An arginine lay along a strand of the target, the outer-membrane lipoprotein LolB from Burkholderiales, offering a backbone for strand pairing and a long side chain to lean against. A 74-residue minibinder, with three strands and a helix, was modelled against this site. All structures and binding effects described here were predicted by computation, and none was measured.

Target sequence: MSLRIESEPVQTFAALFELRGSAEAGDLTLTTPIGSTLAQLHWAPGEALLKDGNHTRRFDSVDALIEAATGAAIPVGALFGWLAGRSDPVPGWKPDLAQLGNGRLQAVRESPNPRADLRIVFERS

Starting binder: SNILGILLHEPGKGKAIVLLMGRDDDGTVYAMVVIFNFDKDDAEEIKDEIFDLFEKLFEEFKKEFREIVKKKNQ

Here is the predicted structure of the unmutated complex.
Amino acid sequence: MSLRIESEPVQTFAALFELRGSAEAGDLTLTTPIGSTLAQLHWAPGEALLKDGNHTRRFDSVDALIEAATGAAIPVGALFGWLAGRSDPVPGWKPDLAQLGNGRLQAVRESPNPRADLRIVFERS
Amino acid sequence: SNILGILLHEPGKGKAIVLLMGRDDDGTVYAMVVIFNFDKDDAEEIKDEIFDLFEKLFEEFKKEFREIVKKKNQ
């Protein structure tokens, strides 16, 4: 899948992600547009694996796997609770659930530095 | 079919990450990652532009995802 973006200061790329399973257990394959496999991710309760060629890396959680792959600490585990309307405490994060009925969620990470803003949009089709 | 967009904006690192995902009725997930790198000293000046780009990316991803699902069902 590719997405055309007209933005000067931003590098963009498109990759096909095929995900099987669920949030609790599954596999993700990342491929180039021409079909070559770039990476394979596997997760299950208590483990997450990233395979890129000859190397397999093990992580304690999906959150750790995503941080290693993207360079960003996204609180994926907390998102499930926040999207369900719960204000589950996550250290350093303040969720704003006022717009859930409109398919939107915001949160701010005030600690640790630097500050991060999280925005989510979702839609059923 | 469900469609989800996530933006993580870290102005102090000069970085923003967009993750877009769509799950079809067969359970297959299609995803796209876009990474924005910018000068952290410009972060407040371009913040609204980053948020606007996120919204635009979400809308374009929805169109692409729906076309993929439509072709798959033909």
């Amino acid at each position: 899948m590719s997405l055309r973006i007209e933005s000067e200061p931003v590098q963009t790329f498109a990759a096909l992600f095929e995900l099987r399973g669920s949030a609790e257990a599954g596999d993700l394959t990342l491929t180039t547009p021409i079909g070559s496999t770039l990476a394979q991710l596997h997760w299950a309760p208590g483990e997450a694996l990233l395979k890129d060629g000859n190397h397999t890396r093990r992580f304690d959680s999906v959150d750790a796997l995503i941080e290693a792959a993207t360079g960003a600490a996204i609180p994926v585990g907390a998102l499930f609770g926040w999207l369900a309307g719960r204000s589950d405490p996550v250290p350093g994060w303040k969720p704003d659930l006022a717009q859930l009925g409109n398919g939107r969620l915001q949160a701010v990470r005030e600690s640790p530095n630097p500050r991060a803003d999280l925005r989510i949009v979702f839609e059923r089709s | 079919s469900n469609i989800l967009g996530i933006l993580l904006h870290e102005p102090g690192k000069g970085k923003a990450i967009v993750l877009l995902m769509g799950r079809d009725d067969d359970g297959t997930v299609y995803a796209m990652v876009v990474i924005f790198n910018f000068d952290k000293d410009d972060a407040e000046e371009i913040k609204d532009e980053i948020f606007d780009l996120f919204e635009k990316l979400f809308e374009e991803f929805k169109k692409e995802f729906r076309e993929i699902v439509k072709k798959k069902n033909q």

That arginine was target Arg119. The binder's first strand paired with the stretch around it, while the helix covered neighbouring side chains. Each mutant was compared with the parent, the best design up to that point. Residues belong to the binder unless marked as the target's.

Let's talk about Leu53His/Glu55Gln. It made little difference to predicted binding, and the parent stayed. In the helix, His53 reached target Ile5 where leucine had no steady partner, while Gln55 gave up the salt bridge to target Arg104. Gain and loss may have cancelled, or both may have been small.

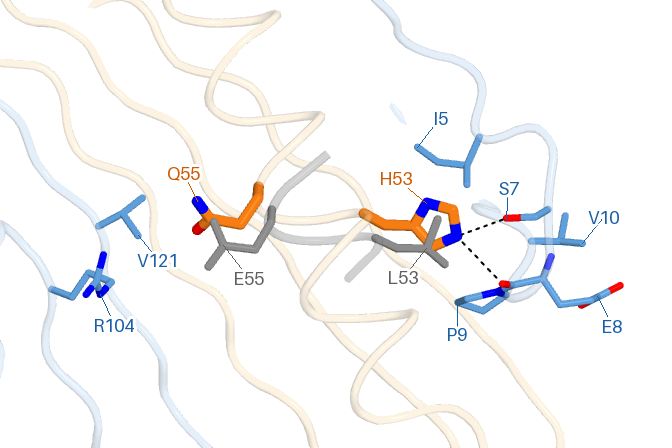
Leu53His/Glu55Gln near target Ile5, Arg104 and Val121, with old side chains gray, new ones orange and target residues blue. Each close-up shows one of several predicted models, with close polar atoms joined by dashes; the text goes by what most predictions agree on, which may be fewer bonds.

Met32Arg improved predicted binding and was carried forward. On the third strand, methionine had rested against target Leu3, whereas arginine only grazed target Phe17. Elsewhere, Leu8 gained contact with target Ala73. These contacts did not clearly explain the improvement.

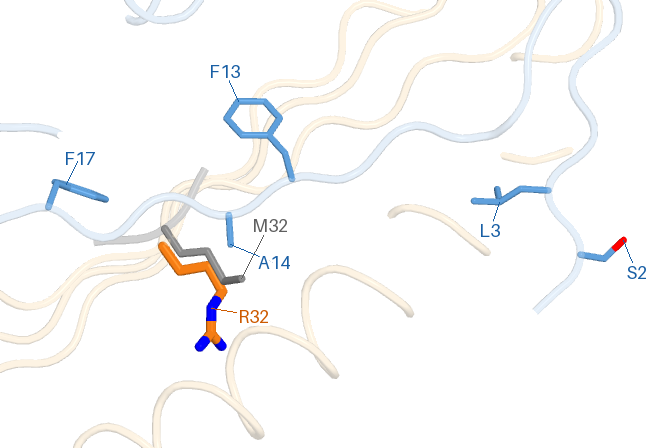
Met32Arg with target Leu3, Phe13 and Phe17.

The strand and helix edits Ile6Gln/Leu53Ser in the binder greatly weakened predicted binding and were dropped. No reliable complex emerged. Ile6 had packed against target Ile120, while Leu53 only brushed target Leu3. A polar amide probably suited the hydrophobic site at position 6 poorly, although the edits were not separated.

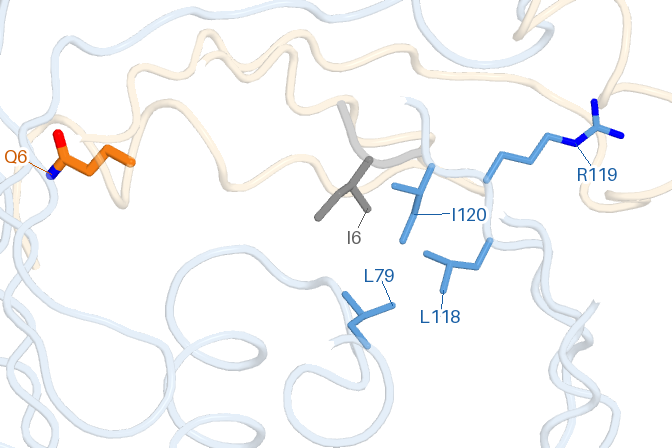
Ile6Gln, laid onto the parent's pose, with target Leu118, Arg119 and Ile120.

Let's talk about Phe58Leu. It hurt predicted binding badly and was discarded. The ring had extended from the helix onto target Val121 and Phe122, and the mutant could not be placed with confidence. Leucine is also hydrophobic, so size or flat shape probably mattered here.

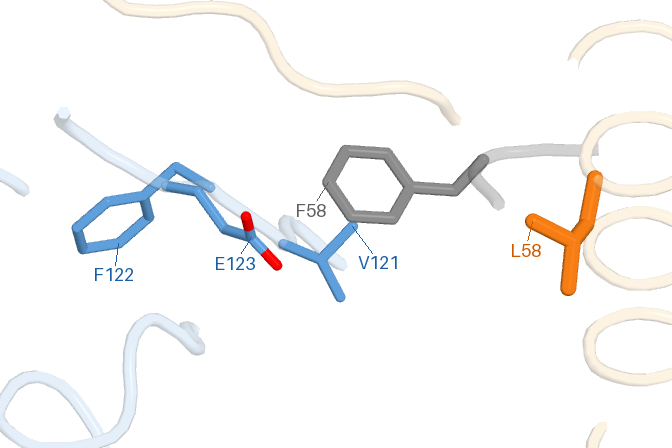
Phe58Leu, laid onto the parent's pose, with target Val121, Phe122 and Glu123.

Val33Arg greatly improved predicted binding, and this mutant became the parent. Valine, on the third strand, had touched target Phe17. With arginine the pose shifted: residue 33 paired its backbone with target Glu8, formed a salt bridge to it, and hydrogen-bonded to the backbone of target Thr70. Ile17 and Leu19 also settled onto target Gly71 and Thr70, respectively. Arginine's reach and charged, hydrogen-bonding tip plausibly tied these two parts of the target together.

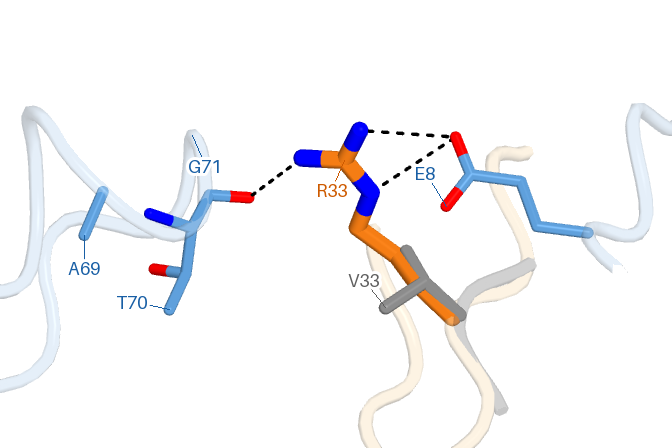
Val33Arg, with the old binder laid onto the new pose, beside target Glu8 and Thr70.

The third-strand edit Arg33Leu in the binder sharply weakened modelled binding, so arginine stayed. Leucine lay against target Phe13 and Phe17, but the bonds to target Glu8 and Thr70 disappeared, along with the packing that Ile17 and Leu19 had gained. Hydrophobic contact apparently could not replace that polar network.

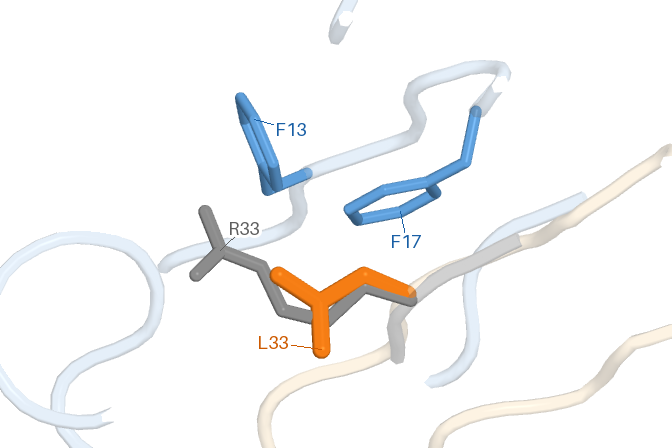
Arg33Leu, with the old binder laid onto the new pose, beside target Phe13 and Phe17.

Let's talk about Ile3Leu/Phe36Ile. It left predicted binding about the same and was not kept. On the first strand, residue 3 retained its backbone bond to target Glu123, which either amino acid can supply. On the third, Ile36 merely skimmed target Leu3 and Ile5, where the larger ring had packed. Leu53 gained contact with target Ile5, perhaps compensating.

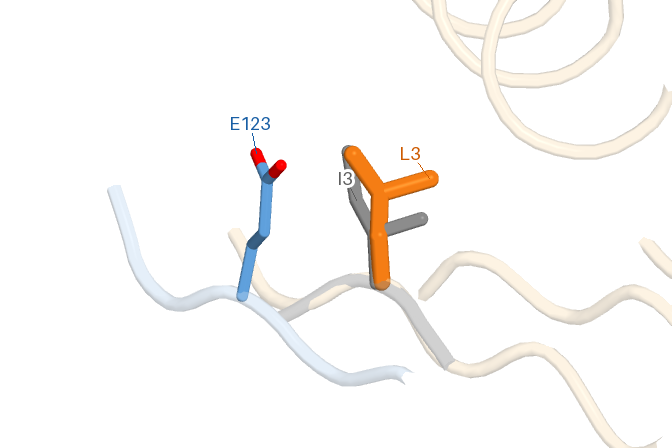
Ile3Leu beside target Glu123.

Arg33Ile weakened predicted binding severely and was rejected. No trustworthy pose was obtained. Like valine and leucine, isoleucine has no charge to offer target Glu8 and no side-chain donor for target Thr70, a likely reason all three fared worse than arginine.

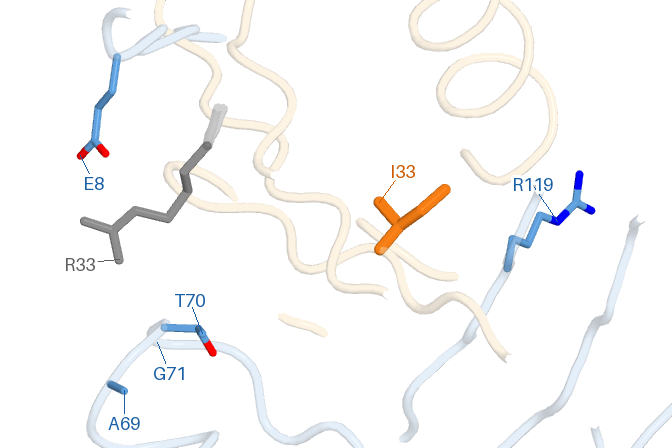
Arg33Ile, laid onto the parent's pose, with target Glu8 and Thr70.

The third-strand pair Arg33Gln/Ile35Arg in the binder weakened computed binding, and the parent stayed. Gln33 lost the salt bridge and hardly reached target Glu8 or Thr70. Arg35 kept its position's backbone bond to target Glu6 and added a hydrogen bond to the backbone of target Thr70, but Ile17 and Leu19 lost packing. An arginine farther along the strand seemed an incomplete substitute.

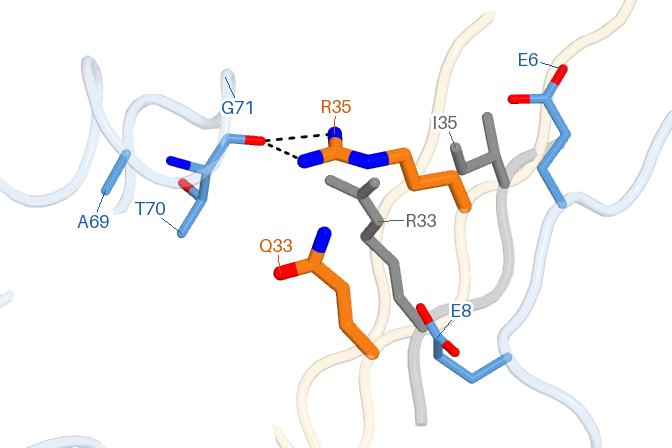
Arg33Gln/Ile35Arg with target Glu6, Glu8 and Thr70.

Let's talk about Leu19Thr/Glu55Gln. It hurt predicted binding and was set aside. On the second strand, the shorter Thr19 lost leucine's contact with target Thr70, and Gln55 again lacked the bridge to target Arg104. Glu55Gln had been tolerated in another pairing, which cast suspicion on Leu19Thr without isolating it.

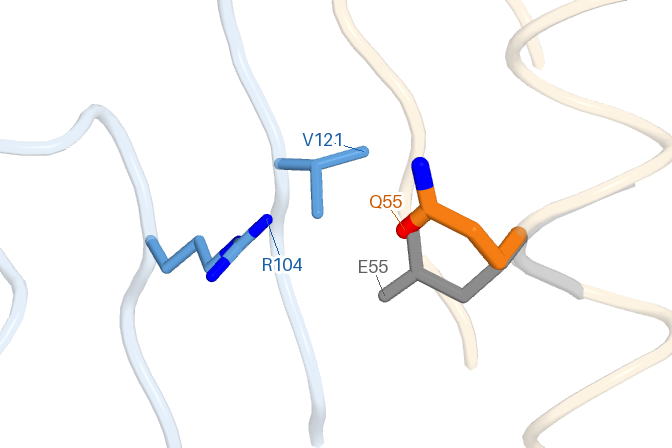
Glu55Gln with target Arg104 and Val121.

Ile3Leu/Asp42Lys improved predicted binding, and both edits entered the parent. Leu3 kept the backbone bond to target Glu123. In a loop, Asp42 had grazed target Ser2, while Lys42 had no lasting partner. The larger change lay along the third strand, whose pairing slid: Val29 moved from target Phe13 to Ala15, and Gly27 bonded to target Phe17. This register may have helped, but neither edit's own contacts explained it.

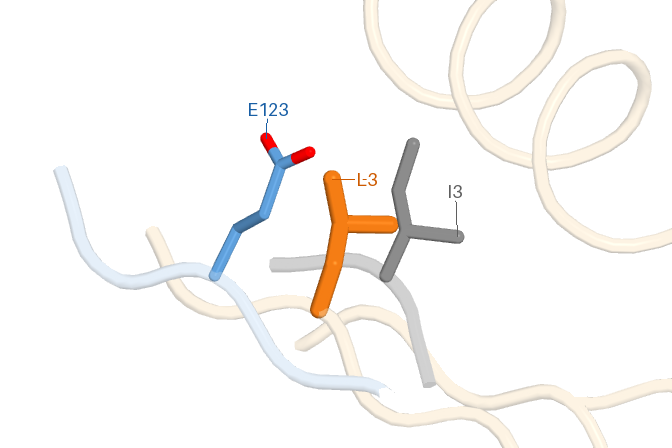
Ile3Leu next to target Glu123.

The adjacent edits Tyr30Phe/Ala31Leu in the binder weakened modelled binding and were dropped. On the third strand, residue 30 moved from target Ala14 to Val10 and Thr12, and residue 31 switched its backbone partner from target Phe13 to Gln11. Val29 slipped back to target Phe13, and Gly27 lost its pairing. Either the missing hydroxyl or the added bulk could have disfavored the parent's register.

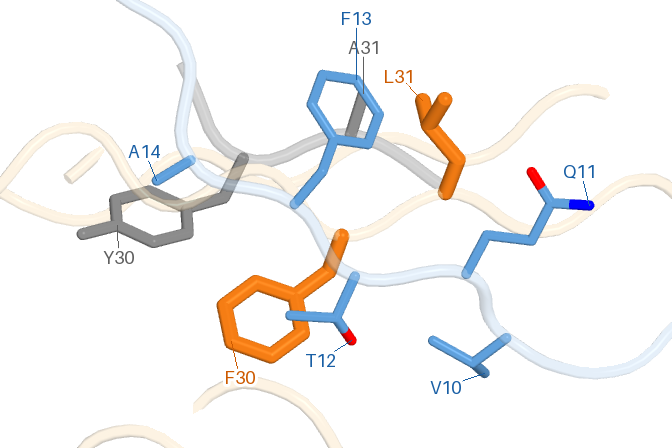
Tyr30Phe/Ala31Leu with target Val10 through Ala14.

Let's talk about Glu49Asn. It hurt predicted binding, so glutamate stayed. This helix residue had lain against target Ile5, whereas asparagine only brushed target Leu3, and Glu45 lost its salt bridge to target Arg4. Charged side chains can pack through their carbon stems, and asparagine's may have been too short.

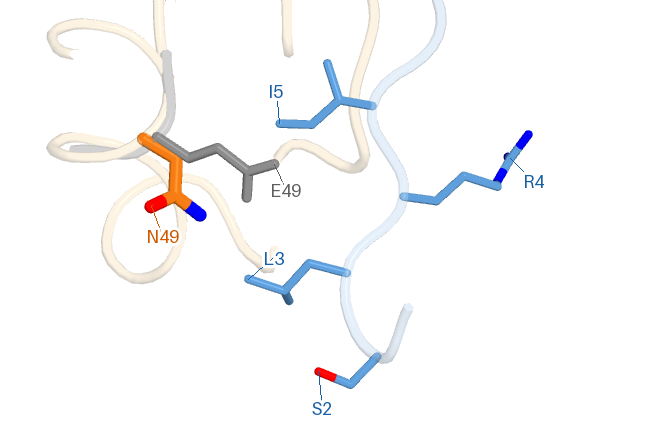
Glu49Asn with target Leu3, Arg4 and Ile5.

Arg23Leu/Phe54Asp greatly weakened predicted binding and was discarded. The mutant's placement was uncertain. Arg23, on the second strand, had scarcely met target Phe17, but Phe54 in the helix had covered target Arg119 and Val121. Losing the ring was the likelier cause, despite aspartate's charge complementing the target arginine, though neither edit was tried alone.

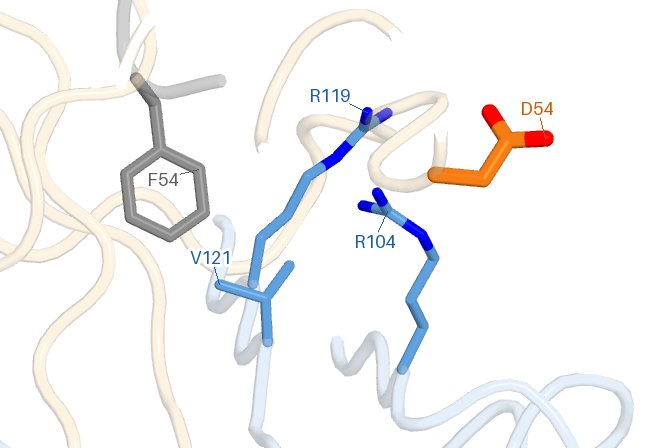
Phe54Asp, laid onto the parent's pose, with target Arg104, Arg119 and Val121.

The third-strand edit Ile35Lys in the binder weakened computed binding and was not kept. Isoleucine had packed against target Glu8 and paired with its backbone. Lysine formed a salt bridge to that glutamate, but its backbone pairing moved to target Glu6, and Gly27 and Val29 lost their previous partners. The altered register apparently cost more than the charge pair gained.

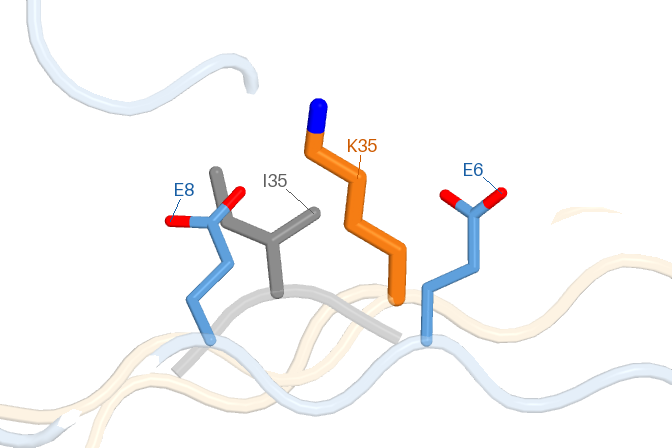
Ile35Lys with target Glu6 and Glu8.

Let's talk about Leu4Tyr. It did not appreciably change predicted binding, and the parent stayed. On the first strand, leucine had made only glancing contact with target Ile120 through Phe122. Tyrosine packed against target Phe122 and hydrogen-bonded to target Arg124, yet these additions brought no evident benefit.

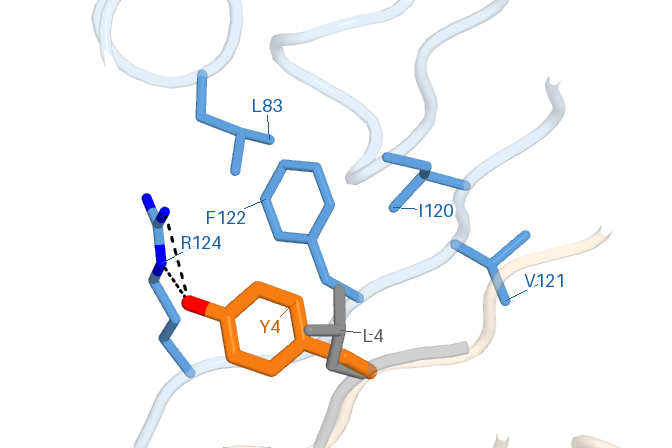
Leu4Tyr with target Phe122 and Arg124.

The best design overall carried Ile3Leu/Met32Arg/Val33Arg/Asp42Lys and was predicted to bind far better than the start.

Final binder: SNLLGILLHEPGKGKAIVLLMGRDDDGTVYARRVIFNFDKDKAEEIKDEIFDLFEKLFEEFKKEFREIVKKKNQ

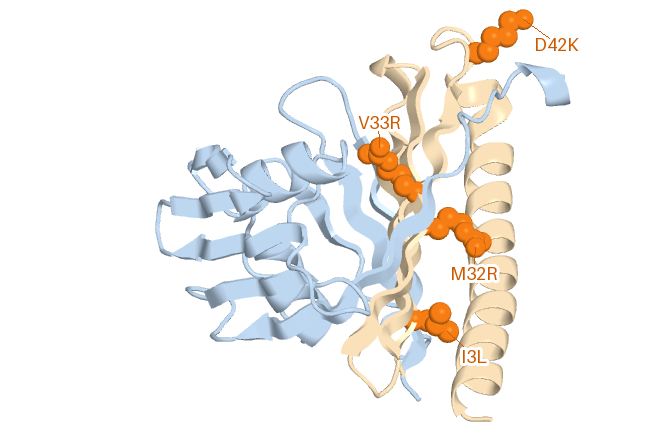
The whole final complex, with the target pale blue, the binder pale orange and side chains that differ from the start as orange spheres.

For this target, the predictions favored backbone pairing along two stretches: the binder's first strand with target Asp117 through Glu123, and its third with target Glu6 through Phe17. Position 33 called for arginine, whose long polar side chain reached the backbone of target Thr70 and, in the final register, lay against target Gln11. Arginine was also preferred to methionine at 32, and phenylalanine to leucine at 58, over target Val121. Ile35 and Glu49 supplied useful packing, and paired edits suggested keeping hydrophobic Ile6 and Leu19, aromatic Phe54, and Tyr30 beside a small Ala31. The predictions disfavored aliphatic residues at 33, smaller or more polar replacements at the main packing sites, and edits that pulled the third strand out of its final register, even when they added a salt bridge.